The target was a toxin from an unclassified Nitrospirota bacterium, possibly a single domain of the full protein. Its binding site consisted mostly of loops, with a few strand residues, and mixed aromatic side chains with many charged ones.

Target sequence: MRLATKEEIENFLHEFRRYWDGNIVPRRDARNENTLTELGLTIRQRAEEVRQLKYKDYSEGPFVDYGSENEEWWEFGKMVNNQEVYIKIKVYTSDSGARKGKCMSFHFPDEDKPIRYPYKTRRG

Starting minibinder, 66 residues: NEFFEALRKMAKKMNRREGVEFFRMLQKMSKEMEKGMNGEEREEIKEFMKRIREIMKEIMEKKRRQ

A model of the two together, with the target as the first chain:
């Protein structure tokens, strides 16, 4: 799988912003809520951080969602209050035919799994 | 069976990007195989691909960022 192009990333982010309601799926381990609390963000501020994602925040994807036919997710990262946050999002078509955005992850990355940023310059 | 054990072995060696390319190739092949088949044969292929998807999910979830 090759890197997504800038155009592909920007088209995806446009679609995501169009169809996403701002909610993040609760996780059984509460990582999304714990990260929200540690960053001192309101739910509205968290949603704004996700809506402000840019193509340079892209890390990897799209990946096949093996648990859901014909769905894919994209992985991003960004600095929020000087802490790195992992963000996993998708756009999909519901059973009713409606397009929807979904955010499954907004949490600190695992220490042994650094986020890579293919489109960020290493010198600044 | 023997194919699924070989699949597990191969998938464990793949990175996440390789897994996506491999699975997309299998999906394309299965769609081509369904051409000219009867309904019973098509159902067998669909069940086979369901098993592949389950294996890929199990193995690739261990490799993905959470």
């Amino acid at each position: 799988m090759r890197l997504a192009t800038k155009e592909e990333i920007e088209n995806f982010l446009h679609e995501f912003r169009r169809y996403w309601d701002g909610n993040i799926v609760p996780r059984r381990d509460a990582r999304n809520e714990n990260t929200l609390t540690e960053l001192g963000l309101t739910i509205r501020q968290r949603a704004e951080e996700v809506r402000q994602l840019k193509y340079k925040d892209y890390s990897e994807g799209p990946f096949v969602d093996y648990g859901s036919e014909n769905e894919e997710w994209w992985e991003f990262g960004k600095m929020v209050n000087n802490q790195e946050v992992y963000i996993k999002i998708k756009v999909y078509t519901s059973d009713s035919g409606a397009r929807k955005g979904k955010c499954m992850s907004f949490h600190f990355p695992d220490e042994d799994k650094p986020i890579r940023y293919p489109y960020k310059t290493r010198r600044g | 069976n023997e194919f699924f054990e070989a699949l597990r072995k191969m998938a464990k060696k793949m990175n996440r990007r390789e897994g996506v390319e491999f699975f997309r190739m299998l999906q394309k092949m299965s769609k081509e195989m369904e051409k000219g088949m009867n309904g019973e044969e098509r159902e067998e292929i669909k069940e086979f691909m369901k098993r592949i998807r389950e294996i890929m999910k199990e193995i690739m979830e261990k490799k993905r960022r959470q």

Helices 2 and 3 of the binder met the target loop carrying E60, F63, V64 and Y66, while the binder's C-terminal tail reached toward target Y86, H107 and K113. All structures and binding changes here were computed by a predictive model, and none was measured. Each mutant was made from, and compared with, the best design so far, called the parent.

R16K changed a helix 2 arginine that formed salt bridges with target E60 and E75 and lay against F63. The predicted effect was strongly negative. The model could no longer place the binder reliably. Since lysine kept the charge, a positive charge alone was apparently not enough here.

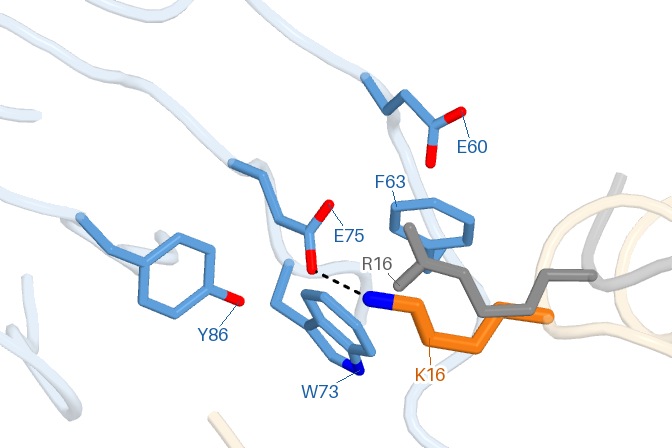
R16K beside target E60, F63, W73, E75 and Y86, with the old side chain gray, the new one orange and target residues blue. Throughout, dashed lines are the polar contacts of just the one model drawn; the description keeps to bonds found in a majority of the models.

On helix 3, R53H replaced an arginine that rested on target Y66 and E69. This mutant ranked far lower and had no dependable bound arrangement. Histidine was probably too short to cover both residues, and it would offer little positive charge near the glutamate.

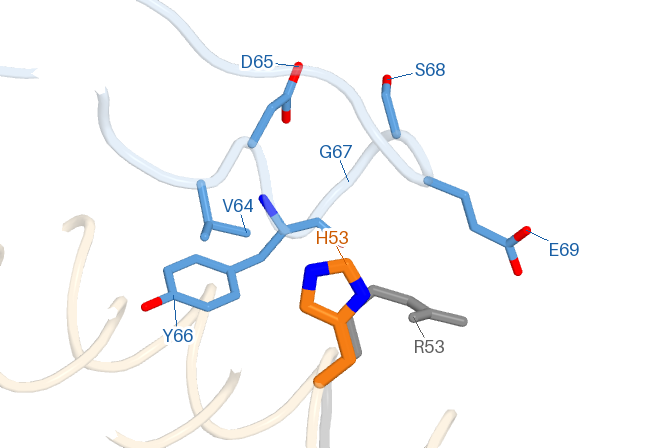
R53H laid onto the parent's pose, with target residues V64 through E69.

R16F put an aromatic ring in place of the arginine that touched target E60, E75 and F63. It was predicted to be neutral and was not kept. F16 gave up the salt bridges but packed against target F63 and W73, and binder R24 gained a hydrogen bond to the backbone of target P62. Aromatic packing may have offset the lost charge pairs. Arginine and phenylalanine both present a flat face, which lysine lacks.

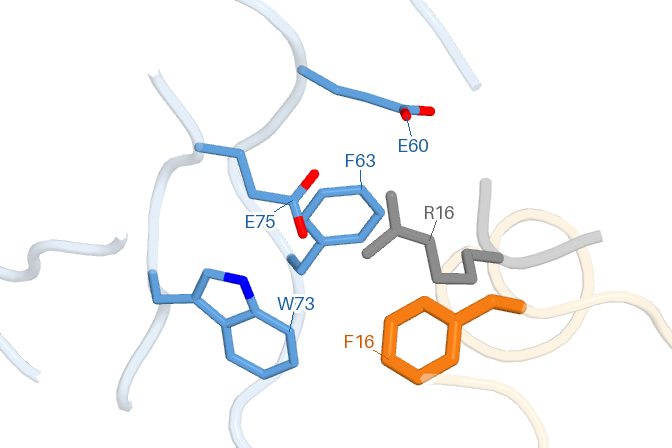
R16F with target E60, F63, W73 and E75.

In the tail, R65P replaced an arginine that lay on target Y86 and K113 and hydrogen-bonded to the backbone of K113 and P114. Predicted affinity increased, and this mutant became the parent. P65 only grazed target E75, D110 and K113, while binder R24 gained a hydrogen bond to the target P62 backbone. These contacts did not readily explain the gain, although proline may have stiffened the tail in a useful shape.

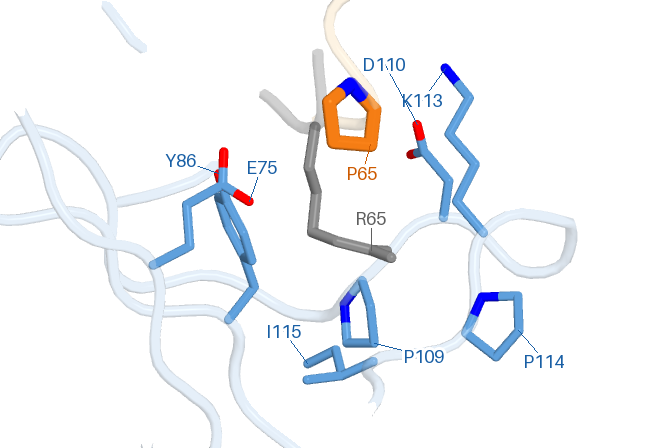
R65P with target E75, Y86, D110, K113 and P114.

R24D reversed the charge of a helix 2 residue that paired with target E72 and bonded to the P62 backbone. The replacement was predicted to weaken binding greatly, and the binder's position became uncertain. A short aspartate could probably make neither interaction and might be repelled by E72.

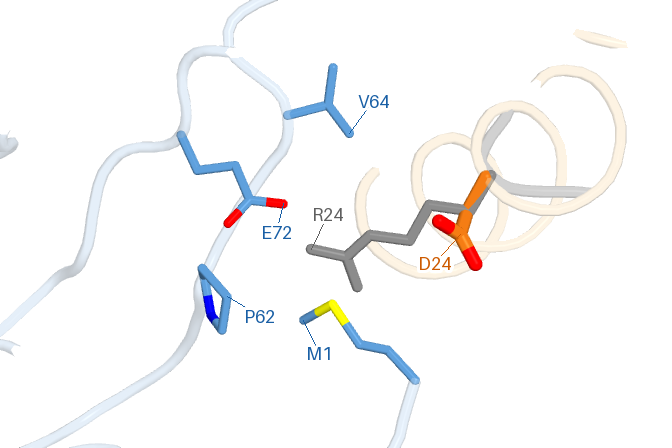
R24D laid onto the parent's pose, with target M1, P62, V64 and E72.

M56Y exchanged a helix 3 methionine that lay against target Y66 for tyrosine. It ranked far below the parent, with no convincing complex. A flexible methionine can mold itself around a ring, and the broader, stiffer tyrosine may not have fitted the same space.

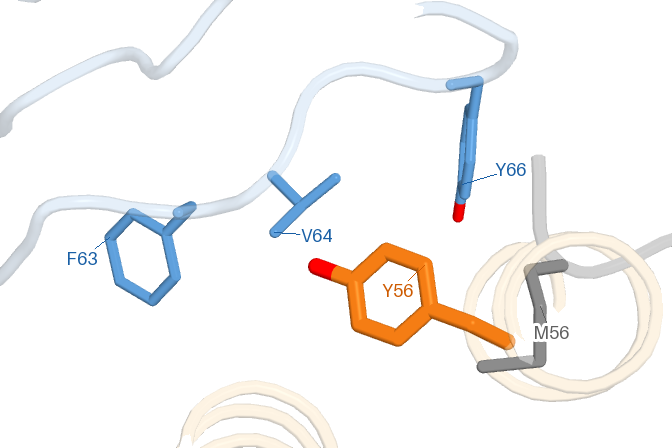
M56Y with target F63, V64 and Y66.

With R24L, a hydrophobic side chain took the place of the arginine bonded to target E72 and P62. Predicted affinity decreased sharply, and the model settled on no trustworthy placement. Since uncharged leucine fared poorly too, the loss of arginine's reach and polar bonds seemed a better explanation than repulsion alone.

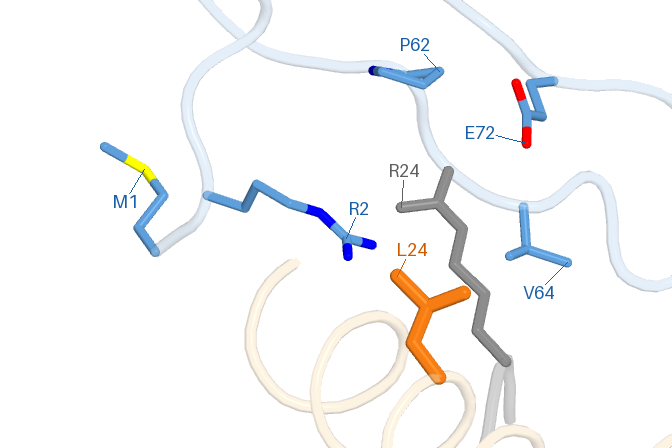
R24L with target M1, R2, P62, V64 and E72.

R64F altered a tail residue that, in this parent, hydrogen-bonded through its backbone to target K113. The mutant ranked about level, so the parent stayed. F64 only brushed K113. Binder Q66 gained backbone hydrogen bonds to target R27 and S105 but lost its contacts with P109 and K113, suggesting a roughly even trade between two tail arrangements.

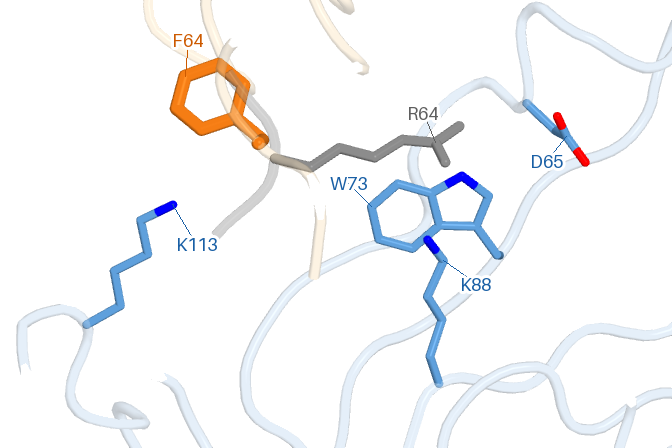
R64F with target D65, W73, K88 and K113.

K57M removed the charge from a helix 3 lysine that ran along target Y66 and G67. It was predicted to be highly deleterious, leaving no reliable interface to inspect. Methionine is similar in length, so the amino group may have mattered, perhaps through attraction to this acidic loop, although the lysine had shown no salt bridge.

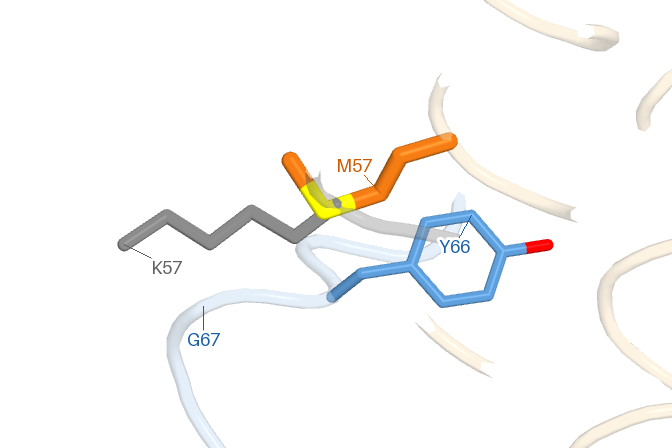
K57M with target Y66 and G67.

On helix 2, F23V shrank the side chain that covered target V64 and Y66. The predicted effect was large and negative, and the binder lacked a well-defined position. Valine probably left a gap where the ring had been, and its branched side chain is also less suited to a helix.

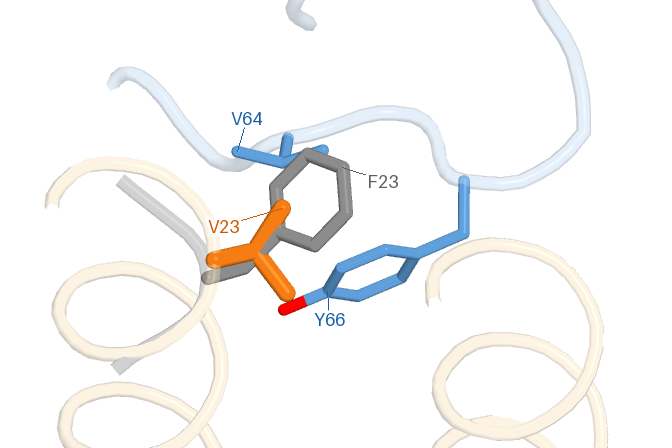
F23V laid onto the parent's pose, with target V64 and Y66.

R64T introduced a small polar residue at the tail position whose backbone bonded to target K113. This was predicted to strengthen binding, and R64T/R65P became the parent. T64 made only light contact with target W73, E75, K88 and K113. However, binder P65 now rested on target Y86, and binder Q66 traded contacts with target Y86, P109 and K113 for a backbone hydrogen bond to H107. The benefit may have come from a smaller residue letting the tail settle, since phenylalanine had also removed the charge without a gain.

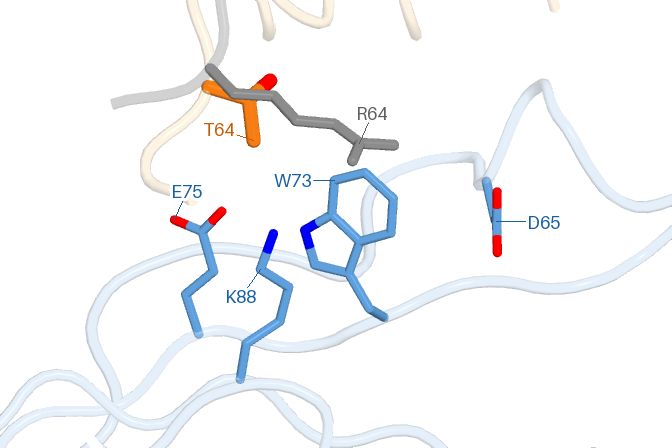
R64T with target D65, W73, E75 and K88.

R17H changed a helix 2 arginine that touched target M1 and formed a salt bridge with E60, while sitting near the like charge of target R116. The mutant ranked much lower. H17 packed against M1 and F63, and binder T64 gained a backbone hydrogen bond to target K113, but the salt bridge was gone. That pairing apparently outweighed any repulsion from R116.

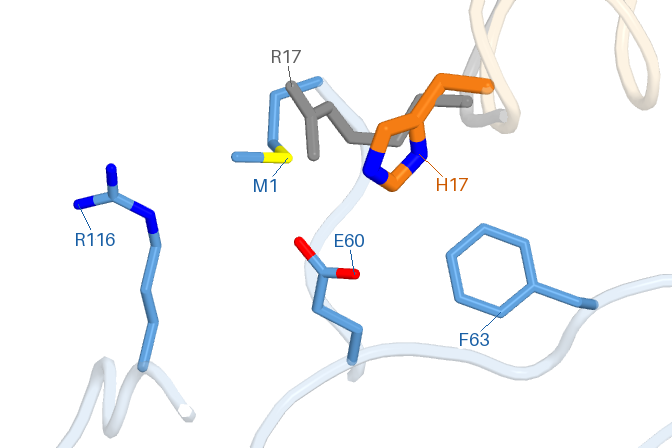
R17H with target M1, E60, F63 and R116.

V20D placed an acid on helix 2, where valine nestled among target M1, F63 and V64 and made a backbone hydrogen bond to Y66. Predicted affinity decreased. D20 lost M1 but added hydrogen bonds to Y66 and the V64 backbone. Binder R16 shifted toward those same residues and lost its salt bridges to target E60 and E75, and binder P65 came off target Y86. The new bonds probably could not repay these losses and the cost of a charge in a hydrophobic patch.

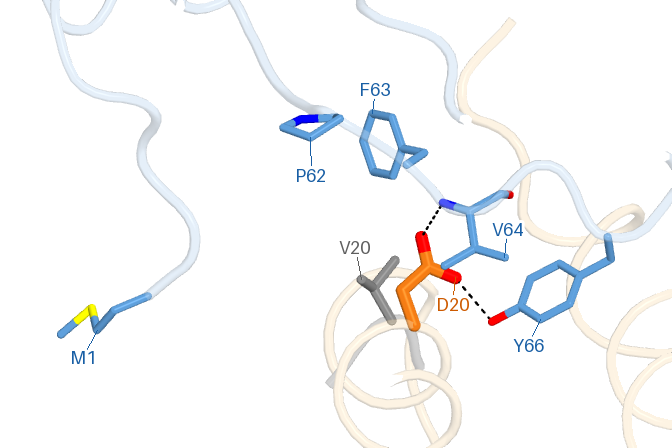
V20D with target M1, P62, F63, V64 and Y66.

K57W swapped the lysine lying on target Y66 and G67 for a large aromatic residue. It was predicted to weaken binding severely, and no credible docking emerged. Bulk may have contributed, but together with the methionine result, this pointed to a preference for lysine's charged tip.

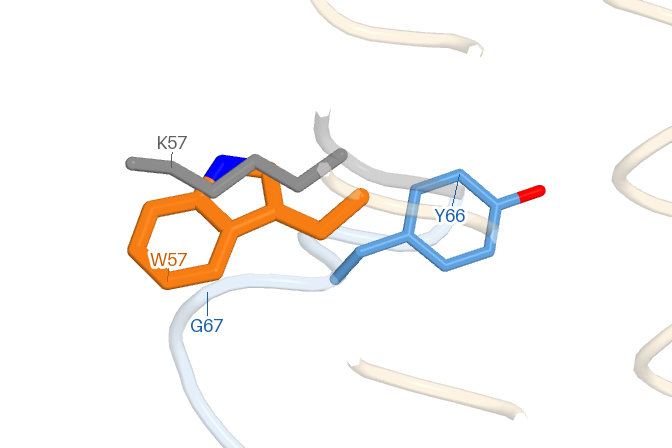
K57W with target Y66 and G67.

V20K brought a long, positive side chain to the valine position among target M1, F63, V64 and Y66. This mutant fell far below the parent in rank. K20 kept V64, reached target E72 for a salt bridge and bonded to the P62 backbone, but lost M1, F63 and the hydrogen bond to Y66. With either charge disfavored, the position appeared to need compact hydrophobic packing more than extra polar bonds.

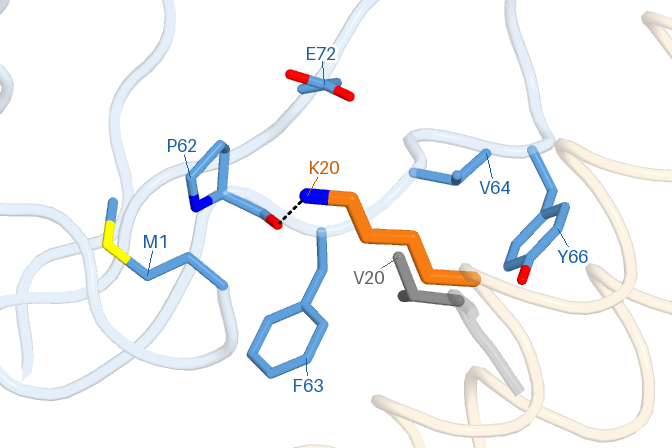
V20K with target M1, P62, F63, V64, Y66 and E72.

Q66E added a negative charge to the binder's C-terminal residue, whose backbone hydrogen-bonded to target R27, S105 and H107. The predicted effect was negative. E66 formed a salt bridge with target R31 and kept the S105 bond, but it lost R27 and H107 and lay close to target D29. Lost backbone anchoring and repulsion from the aspartate probably outweighed the new pair.

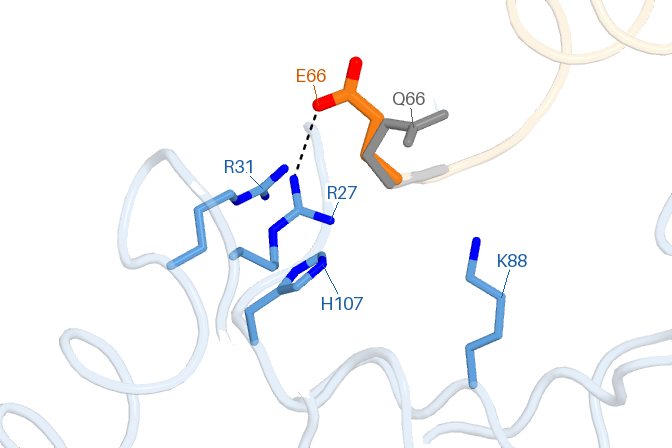
Q66E with target R27, R31, K88 and H107.

F23Y added a hydroxyl to the helix 2 ring that sat on target V64 and Y66. The replacement was predicted to be beneficial and was carried into the parent. Y23 retained both contacts, and binder R53 gained a hydrogen bond to the backbone of target S68. The hydroxyl had no evident bonding partner, so the gain may have been indirect, with the ring preserving the packing that valine presumably could not.

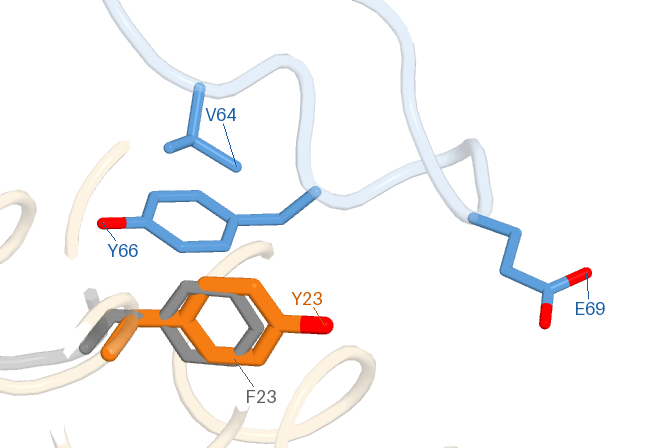
F23Y with target V64, Y66 and E69.

Near the end of helix 3, K62R changed a lysine that only skimmed target K113. Predicted affinity was essentially unchanged, and the parent was retained. R62 made the same glancing contact, while binder Q66 lost a backbone hydrogen bond to target D110. The position was probably too peripheral for a conservative replacement to matter.

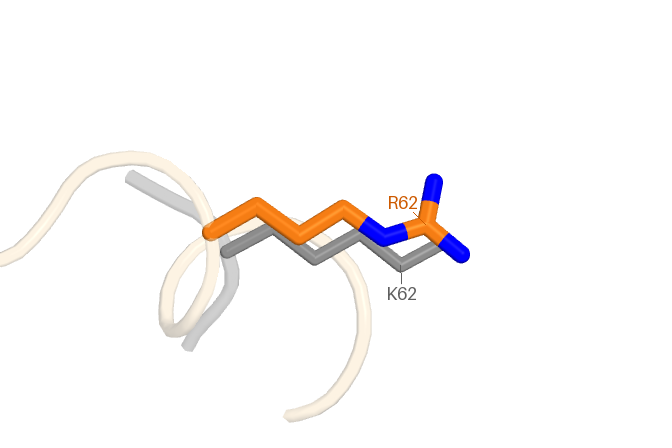
K62R, with no target residue close enough to be drawn.

The best design overall was F23Y/R64T/R65P, which ranked far higher than the start and had a confidently predicted interface.

Final sequence: NEFFEALRKMAKKMNRREGVEFYRMLQKMSKEMEKGMNGEEREEIKEFMKRIREIMKEIMEKKTPQ

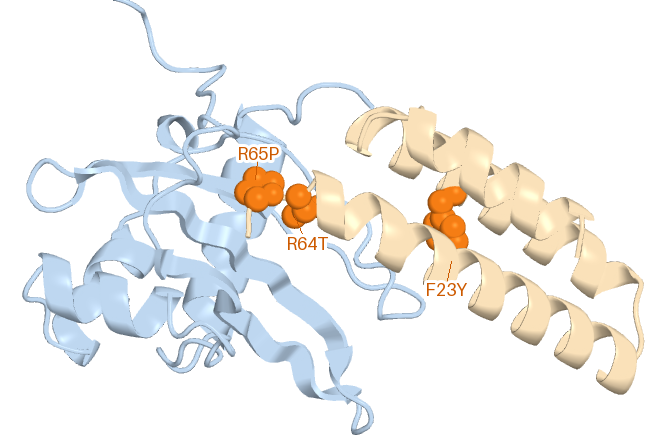
The final complex, with the target pale blue, the binder pale orange and the side chains that differ from the start as orange spheres.

Taken together, the predictions favored a binder that wrapped the target's F63, V64 and Y66 in closely fitted side chains. On helix 2, that meant a compact hydrophobic residue at 20 and an aromatic ring at 23, preferably tyrosine. On helix 3, it meant the long, flexible R53, M56 and K57 around target Y66, along with binder M60, which was never varied. Around this core, the predictions favored arginines at binder positions 17 and 24 to pair with target E60 and E72, and either arginine or phenylalanine at 16. In the tail they favored threonine at 64, proline at 65 and glutamine over glutamate at 66, with the terminal backbone bonded to target R27 and H107.

The binder changes to avoid were a charge at 20, a small residue at 23, a bulky ring at 56, and loss of the long basic side chains at 17, 24, 53 or 57. Even a seemingly conservative replacement, such as lysine at 16 or methionine at 57, carried a large predicted cost.